Reading a Predicted Binder Interface on Molybdenum Cofactor Guanylyltransferase

The target, molybdenum cofactor guanylyltransferase from Gammaproteobacteria: MNQSITAIILAGGRGSRMGGADKGLIDFEGRPLAAHVIERIAPQAGRIIISANRNLEAYAGFGHPLVRDELSDFQGPLAGIVAAGRQVETGLICVVPCDTPRLPEDLVSRLRAAMDRESAEIAIAHDGERSQQLCLLLQRGLLADMADYLERGGRRVISWIESHRWTTADFSDQPQSFRNLNQPEGPAIKA
The starting binder, a minibinder of 63 residues: MPLSRPFTQEELDAVERDVNAIYREFMAKGSLDAHEPEVLAAFDRMFAKHGMTKEDFKEIWNY

Here is the predicted structure of the unmutated complex.
Amino acid sequence: MNQSITAIILAGGRGSRMGGADKGLIDFEGRPLAAHVIERIAPQAGRIIISANRNLEAYAGFGHPLVRDELSDFQGPLAGIVAAGRQVETGLICVVPCDTPRLPEDLVSRLRAAMDRESAEIAIAHDGERSQQLCLLLQRGLLADMADYLERGGRRVISWIESHRWTTADFSDQPQSFRNLNQPEGPAIKA
Amino acid sequence: MPLSRPFTQEELDAVERDVNAIYREFMAKGSLDAHEPEVLAAFDRMFAKHGMTKEDFKEIWNY
């Protein structure tokens, strides 16, 4: 089942060099955020590819194929997906961010069910308040169109998604699973 | 993250054209990485030109 899906973890193409730390390497509960993302997605995919544009030695240390595309950090996340997608041999690709450590354990299965139910080419996660545009499942065959969109100067993810048959998968039962950790946690909760 | 203000489709299209112009300029020079301070400065000028914050841009373009 999971052998039919390759996961791409986006650590590059997120504009990290336009300000801020490399989010995938920020410590969370004693490990980098990317390590938590890998742990969550690994049972759900047959292969993981990491897309990164800096700190390549650190990302290589996670033990998964690493794809570098120096341009993707300034050209946006679709460039990172296309670059990593060249290494994909499965028919389906699950894309996830590097800074969302509590991704649903049923992310891929719900995305796939939504895709199948709606006969969609793309399924994106919806947390009940907003679409998670970088938590998605897409058919590998769309990568050529994505590359062409970039060549024409298109950069916005939602505009590319909306040009295809797409749907959402409902995750309103677990909205906290999509929290990224860019900001300090609130006050500590006492036991 | 909430946007600092609403943006029209025309404004977003103009920003995207400027983003592509930045890419073309620095790719003609051989590398964005070799010119990172200049690339970052070009993005900052673009943000100011359009009355857009860096956070607005990252939110809309998923950077």
């Amino acid at each position: 089942m999971n052998q039919s899906i390759t996961a791409i973890i986006l650590a590059g193409g997120r504009g990290s060099r336009m300000g801020g730390a490399d989010k995938g390497l920020i410590d969370f509960e004693g490990r980098p955020l990317a390590a938590h993302v890998i742990e969550r997605i690994a049972p759900q995919a047959g292969r993981i590819i990491i897309s990164a544009n800096r700190n390549l030695e650190a990302y290589a240390g996670f033990g998964h194929p690493l794809v570098r595309d120096e341009l993707s950090d300034f050209q946006g996340p679709l460039a990172g997906i296309v670059a990593a997608g060249r290494q994909v041999e499965t028919g389906l690709i699950c894309v996830v961010p590097c800074d969302t450590p509590r991704l649903p354990e049923d992310l891929v299965s719900r995305l796939r069910a939504a895709m199948d139910r709606e006969s969609a080419e793309i399924a994106i996660a919806h947390d009940g308040e907003r679409s998670q545009q970088l938590c998605l499942l897409l058919q590998r065959g769309l990568l050529a169109d994505m590359a062409d969109y970039l060549e024409r100067g298109g950069r916005r993810v939602i505009s590319w998604i909306e040009s295809h048959r797409w749907t959402t998968a409902d995750f309103s039962d677990q909205p906290q699973s999509f929290r990224n950790l860019n900001q300090p946690e609130g006050p500590a909760i006492k036991a | 993250m909430p946007l600092s203000r609403p943006f029209t489709q025309e404004e977003l299209d103009a920003v995207e054209r400027d983003v592509n112009a930045i890419y073309r300029e620095f790719m003609a020079k051989g590398s964005l990485d070799a010119h990172e301070p200049e690339v970052l400065a070009a993005f900052d000028r673009m943000f100011a030109k359009h009355g857009m914050t860096k956070e607005d841009f990252k939110e809309i373009w998923n950077y």

The target is an enzyme that attaches a guanine nucleotide to the molybdenum cofactor. The binder meets it on three neighboring surfaces. One is a glycine-rich loop, G13 to G19, where M18 offers a greasy side chain and R14 and R17 offer positive charge. Next to it, D73, F74 and Q75 close a helix. Farther along lie the arginines R155 and R156, with R130, Q133 and L134 nearby. The binder is three helices and a short tail, and helix 1, helix 3 and the tail supply many of its contacts. Nobody has made or tested any of these proteins: the structures and the outcomes alike are computed. At each step, one mutant is compared with the incumbent, the best design so far.

Problem: The binder's L40, on helix 2, packs against the target's M18 and F74. What happens with L40D, which puts a negative charge there?

Solution: The modelled interaction stays about the same, so the incumbent is kept. D40 has no steady contact with the target, and F43 and Y63 lose some of theirs. Perhaps the leucine's greasy contact was contributing little to begin with.

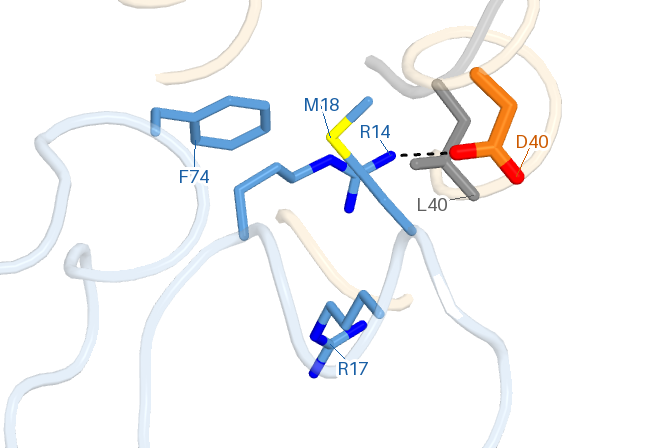
Close-up of L40D, with the old side chain in gray, the new one in orange and the target's R14, R17, M18 and F74 in blue. The close-ups each come from a single predicted structure, whose polar contacts are dashed; the text counts only contacts that most of the models share.

Problem: Q9, on helix 1, only grazes the target's R156. Would a large aromatic side chain, Q9W, make more of this edge?

Solution: The modelled interaction gets far weaker, and Q9 stays. The model no longer settles on a reliable placement of binder against target, so there are no new contacts to read. Size is a plausible culprit, since tryptophan is much bulkier than glutamine.

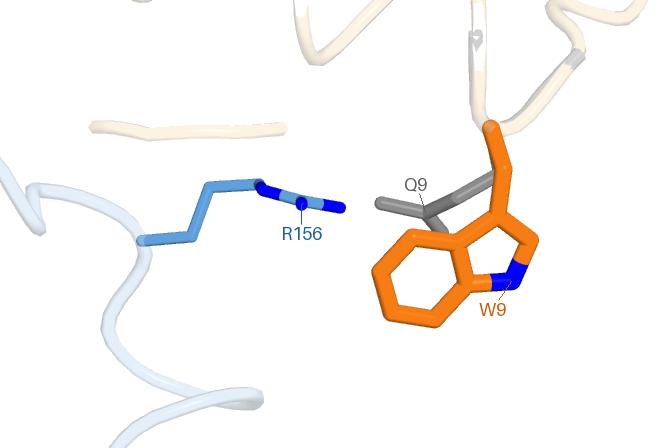
Close-up of Q9W, laid onto the earlier design's pose, with the target's R156.

Problem: W61, on helix 3, lies against the target's R155 and R156. Can a smaller, polar side chain take over, as in W61Q?

Solution: No: the modelled interaction becomes far weaker, and the incumbent keeps W61. Again the predicted complex has no dependable arrangement. A likely reason is that glutamine lacks the broad aromatic face that tryptophan can lay against arginine side chains.

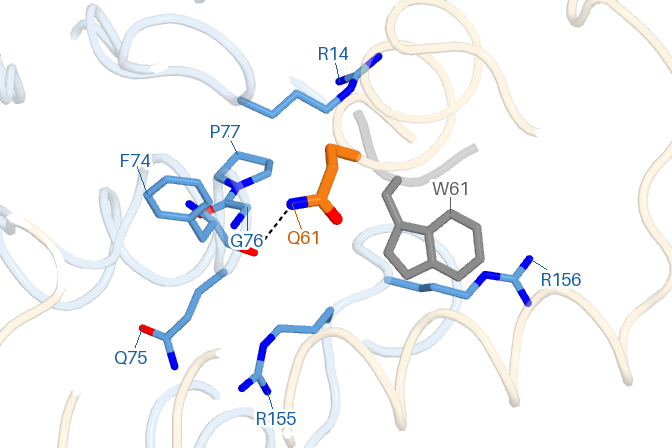
Close-up of W61Q, with the target's R14, F74, Q75, G76, P77, R155 and R156.

Problem: Y63, the last residue of the binder, touches the target from R14 and G15 through M18 to F74, Q75, G76 and P77, and its side chain hydrogen-bonds to the backbone of F74 and G76. How much of that can Y63Q preserve?

Solution: Too little, it seems. The modelled interaction drops to far weaker, no trustworthy pose remains, and Y63 is retained. Glutamine is polar but has no ring, which suggests that the aromatic surface matters here.

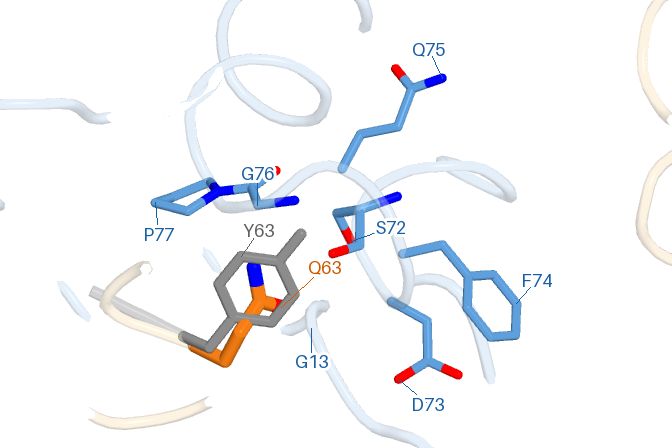
Close-up of Y63Q, with the target's G13, S72, D73, F74, Q75, G76 and P77.

Problem: Back to L40, beside the target's M18 and F74. If aspartate changes little there, what does a larger greasy residue do, in L40F?

Solution: Very little: the modelled interaction holds level, and L40 stays. F40 packs on the same M18 and F74, while Y63 loses its contact with Q75. One greasy side chain has replaced another, which may be why the balance hardly moves.

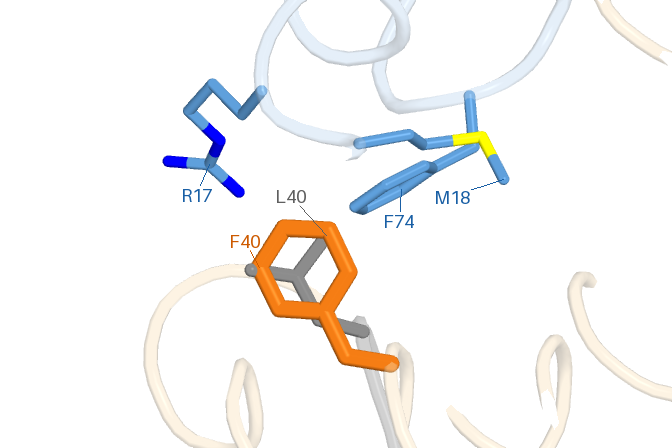
Close-up of L40F, with the target's R17, M18 and F74.

Problem: This mutant carries two mutations, Y23R and D33E. Y23, on helix 1, packs on the target's F74, Q75 and R155 and hydrogen-bonds to the backbone of F74 and Q75. D33, in a loop, forms a salt bridge with R17. What happens when both change?

Solution: There is no clear shift in the modelled interaction, and neither mutation is carried forward. R23 keeps only Q75 and sits near the like charge of R155, while E33 pairs with R68 instead of R17. Charge pairing survives in a new place, which may help offset the losses, but the two effects cannot be separated.

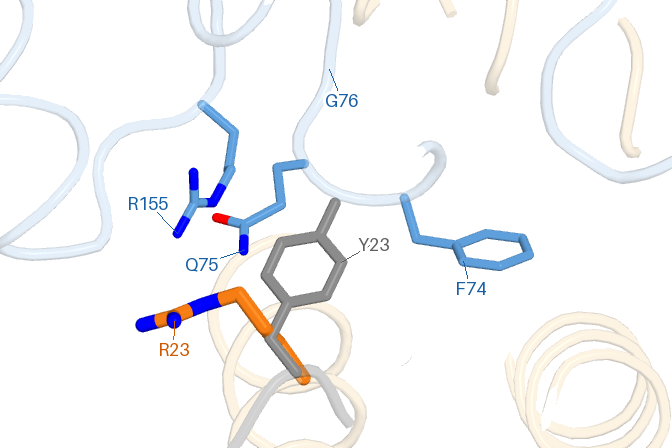
Close-up of Y23R, with the target's F74, Q75, G76 and R155.

Problem: L40 once more, still packed on M18 and F74. Aspartate and phenylalanine both leave the prediction level. Does a positive charge, L40K, do the same?

Solution: This time the modelled interaction gets weaker, and the leucine remains. K40 makes only slight contact with M18 and loses F74. The target's R17 is in this neighborhood, so an added positive charge may be unwelcome, which would also fit the milder result with aspartate.

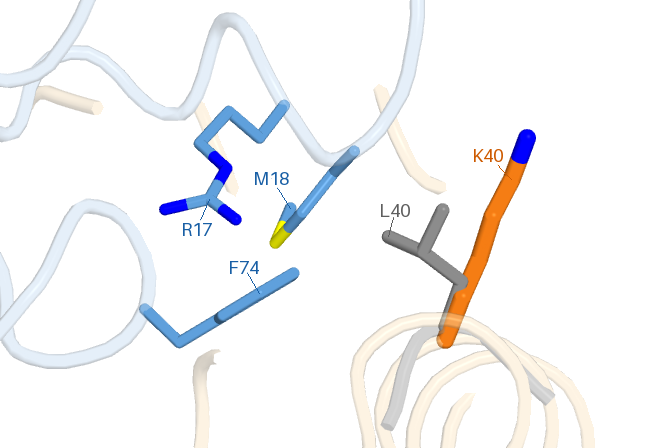
Close-up of L40K, with the target's R17, M18 and F74.

Problem: F43, on helix 2, packs on the target's M18 and F74. F43Y keeps the ring and adds a hydroxyl. Does this greasy spot tolerate it?

Solution: It does more than tolerate it: the modelled interaction gets stronger, and F43Y joins the incumbent. Y43 still packs on M18 and F74 and now hydrogen-bonds to the backbone of F74. Keeping the ring while gaining a polar contact is the likely advantage.

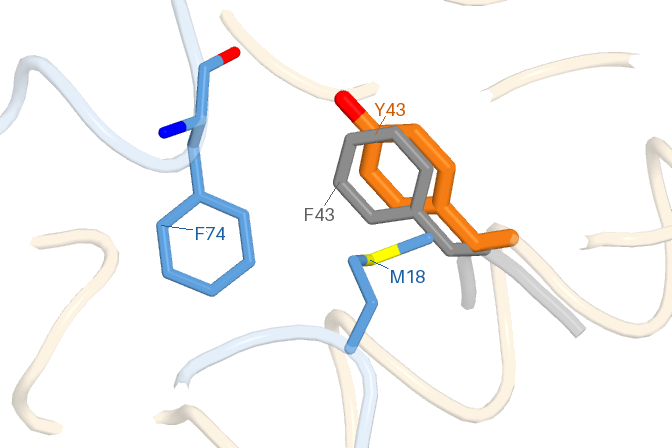
Close-up of F43Y, with the target's M18 and F74.

Problem: Next come two mutations on helix 3, K58I and W61F. In the incumbent, K58 packs on the target's M18, and W61 covers R155 and R156. What does a greasier residue at one position and a smaller ring at the other do?

Solution: The modelled interaction strengthens again, and both mutations are carried forward. I58 still packs on M18, and F61 still packs on R155 and R156. Elsewhere, Q9 gains a hydrogen bond to R156. Isoleucine is a natural greasy partner for methionine, but the pair was changed together, so neither mutation can claim the credit.

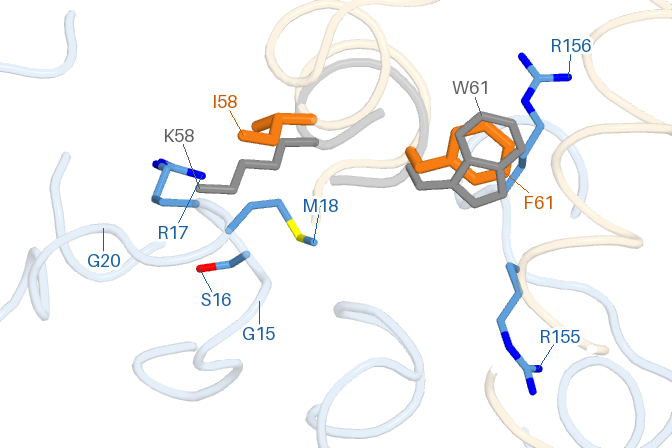
Close-up of W61F and K58I, with the target's G15, S16, R17, M18, G20, R155 and R156.

Problem: E59, on helix 3, forms a salt bridge with the target's R130, and F61 now packs on R155 and R156. What if the mutant has both E59T and F61M?

Solution: The modelled interaction gets far weaker, and both residues are kept. T59 has no steady contact with the target, whereas M61 still packs on both arginines. D13 and E16 even gain salt bridges with R156. Losing the charge pair at R130 is a reasonable suspect, though losing the ring at 61 could matter too.

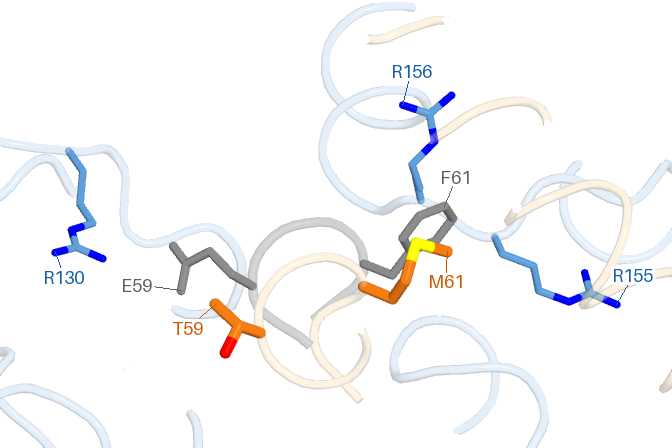
Close-up of F61M and E59T, with the target's R130, R155 and R156.

Problem: Y63 now packs on the target's F74, Q75 and G76 and hydrogen-bonds to the backbone of F74 and Q75. Glutamine has already been tried here. What about a small acid, Y63D?

Solution: The modelled interaction is again far weaker, with no convincing pose, and Y63 stays. Like glutamine, aspartate has no ring to cover this surface, so the same inference holds.

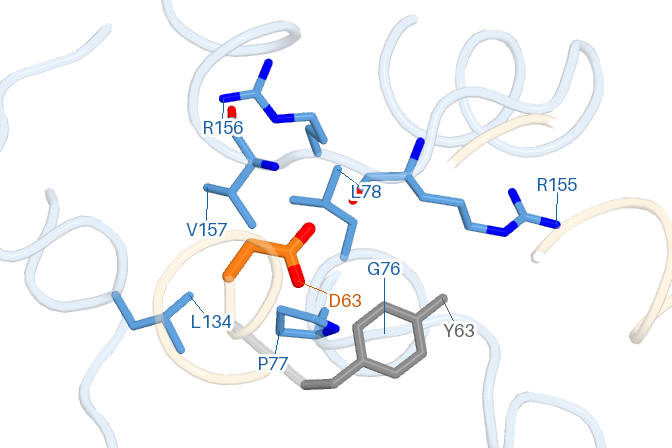
Close-up of Y63D, laid onto the earlier design's pose, with the target's G76, P77, L78, L134, R155, R156 and V157.

Problem: L12, on helix 1, packs on the target's R156, and I58 packs on M18. The mutant combines L12A with I58F, one side chain shrinking and the other growing. Do the changes balance?

Solution: They do not: the modelled interaction falls to far weaker, and both mutations are dropped. A12 still touches R156, and F58 touches M18 and adds G15, but N62 loses its hydrogen bond to Q133. The local contacts look adequate, so they do not explain the size of the drop.

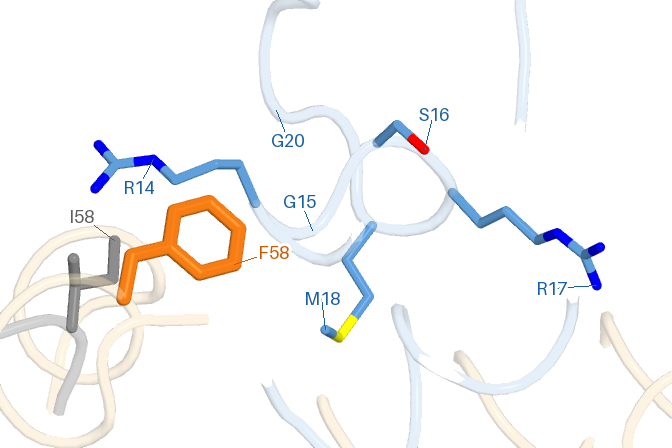
Close-up of I58F, with the target's R14, G15, S16, R17, M18 and G20.

Problem: R24, on helix 1, has no steady contact with the target. Does exchanging one positive residue for another, R24K, matter?

Solution: Hardly: the modelled interaction is about even, and R24 is kept. K24 makes no steady contact either, though D13 gains a salt bridge with R156. The charge is unchanged at a position that was not engaged, so a level result is unsurprising.

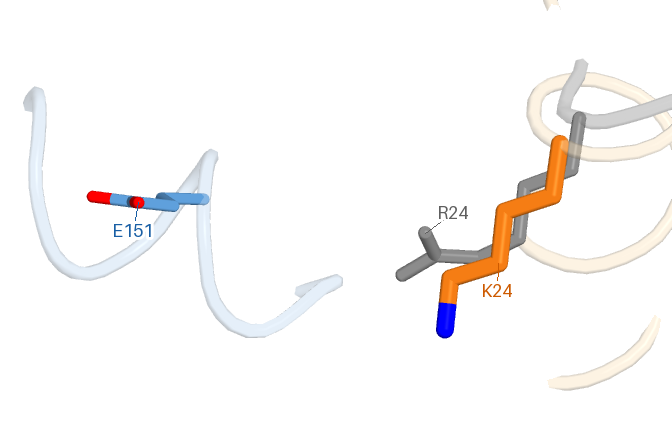
Close-up of R24K, with the target's E151.

Problem: K54, on helix 3, packs on the target's M18 and hydrogen-bonds to its backbone. Can an aromatic residue, K54Y, do both jobs?

Solution: Not as well, by this prediction. The modelled interaction weakens, and K54 remains. Y54 packs on M18, but its hydrogen bond goes to the backbone of G15 instead. A bulky ring in place of a slim, flexible chain may fit less comfortably.

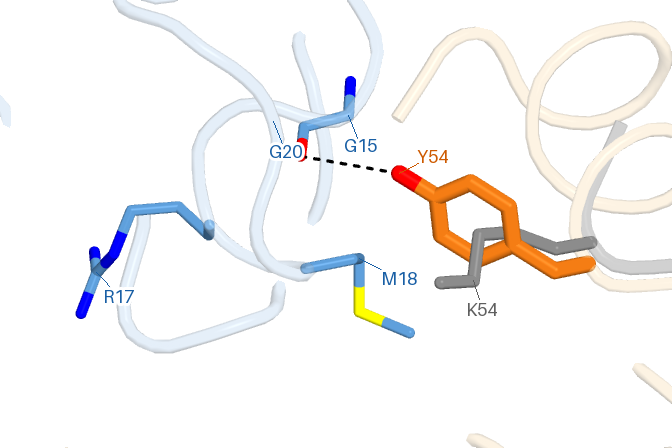
Close-up of K54Y, with the target's G15, R17, M18 and G20.

Problem: M1, at the start of the chain, makes only light contact with the target's R130, while F61 packs on R155 and R156. What becomes of the complex with M1Y and F61K together?

Solution: The modelled interaction is far weaker and the pose is no longer reliable, so neither mutation is kept. A lysine facing two arginines would bring like charges together and lose the ring, which is a likely cause, but M1Y came along and its share is unknown.

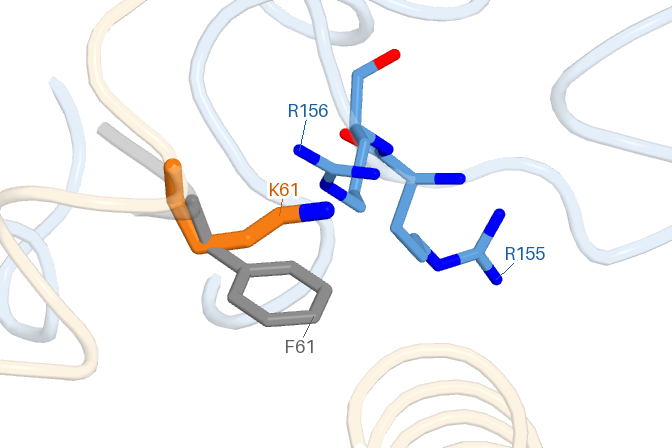
Close-up of F61K, laid onto the earlier design's pose, with the target's R155 and R156.

Problem: Y23 now packs on the target's Q75 and hydrogen-bonds to it. Arginine was tried here alongside a second change. What does Y23K do alone?

Solution: The modelled interaction stays level, and Y23 is kept. K23 repeats both contacts with Q75, although it sits near the like charge of R155. The preserved contacts may offset that awkward neighbor.

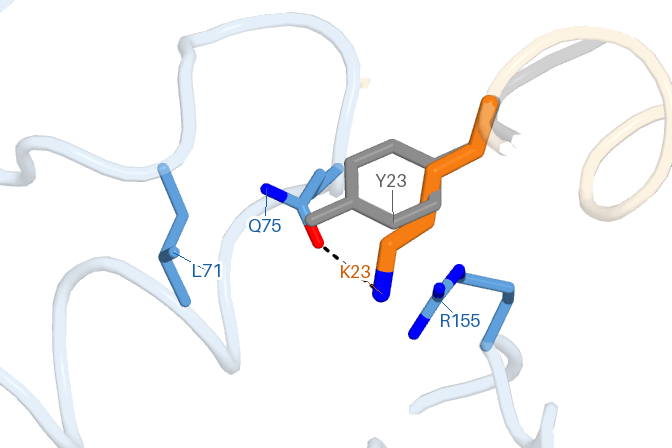
Close-up of Y23K, with the target's L71, Q75 and R155.

Problem: N62, in the tail, packs on the target's P77 and L134 and hydrogen-bonds to Q133. Would a larger residue that can still hydrogen-bond, N62Y, reach further?

Solution: It reaches elsewhere, and the modelled interaction gets far weaker, so N62 stays. Y62 packs on G13, R14, G76 and P77 and hydrogen-bonds to the backbone of D73, but Q133 and L134 are lost, and F61 lets go of R155. The tyrosine is probably too large for the asparagine's place.

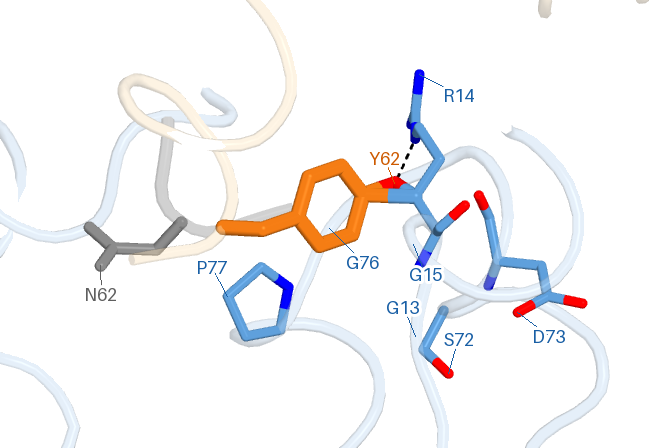
Close-up of N62Y, with the target's G13, R14, G15, S72, D73, G76 and P77.

Problem: F47, on helix 2, now has only a marginal contact with the target's M18. What follows from F47R, which trades a greasy ring for a positive charge?

Solution: The modelled interaction gets stronger, and F47R is carried forward. R47 touches M18 no more than F47 did. The gains lie elsewhere: D13 and E16 form salt bridges with R156, and Y23 packs on F74. Nothing R47 itself touches explains the improvement.

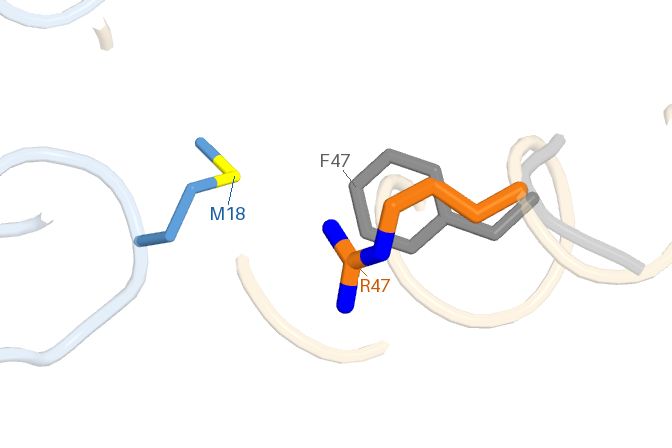
Close-up of F47R, with the target's M18.

That mutant is the overall best, and its predicted interaction is far stronger than the starting design's. It carries F43Y, F47R, K58I and W61F: MPLSRPFTQEELDAVERDVNAIYREFMAKGSLDAHEPEVLAAYDRMRAKHGMTKEDFIEIFNY

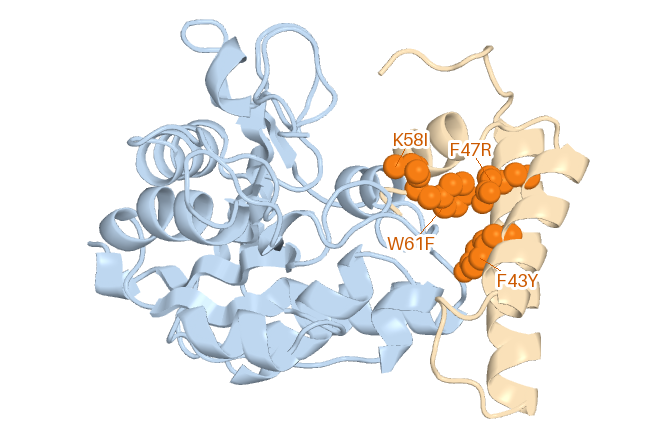
The whole final complex, with the target in pale blue, the binder in pale orange and the side chains that differ from the start as orange spheres.

What, then, does this target want from a binder? The predictions favor an aromatic residue at 63, against F74, Q75 and G76, since both glutamine and aspartate fail there. They also favor an aromatic at 61, over R155 and R156. Glutamine fails there on its own, while methionine and lysine fail only in company with other mutations. Position 62 suits a small polar residue that can reach Q133, not a bulky ring.

Around M18, the predictions favor tyrosine over phenylalanine at 43 and lysine over tyrosine at 54. Isoleucine at 58 belongs to a successful pair, but its own share is unproven. An acid at 59 can pair with R130, and its loss coincides with a large drop, though another mutation came with it. D13 and E16 place negative charge near R156 in the final model, but neither was varied.

Other positions are more forgiving. Position 40 accepts leucine, phenylalanine or aspartate but not lysine, and position 23 tolerates lysine. Position 47 favors arginine, for reasons the contacts do not show. The main things to avoid are a bulky tryptophan at 9, losing the ring at 63, and, more tentatively, adding positive charge beside the target's arginines.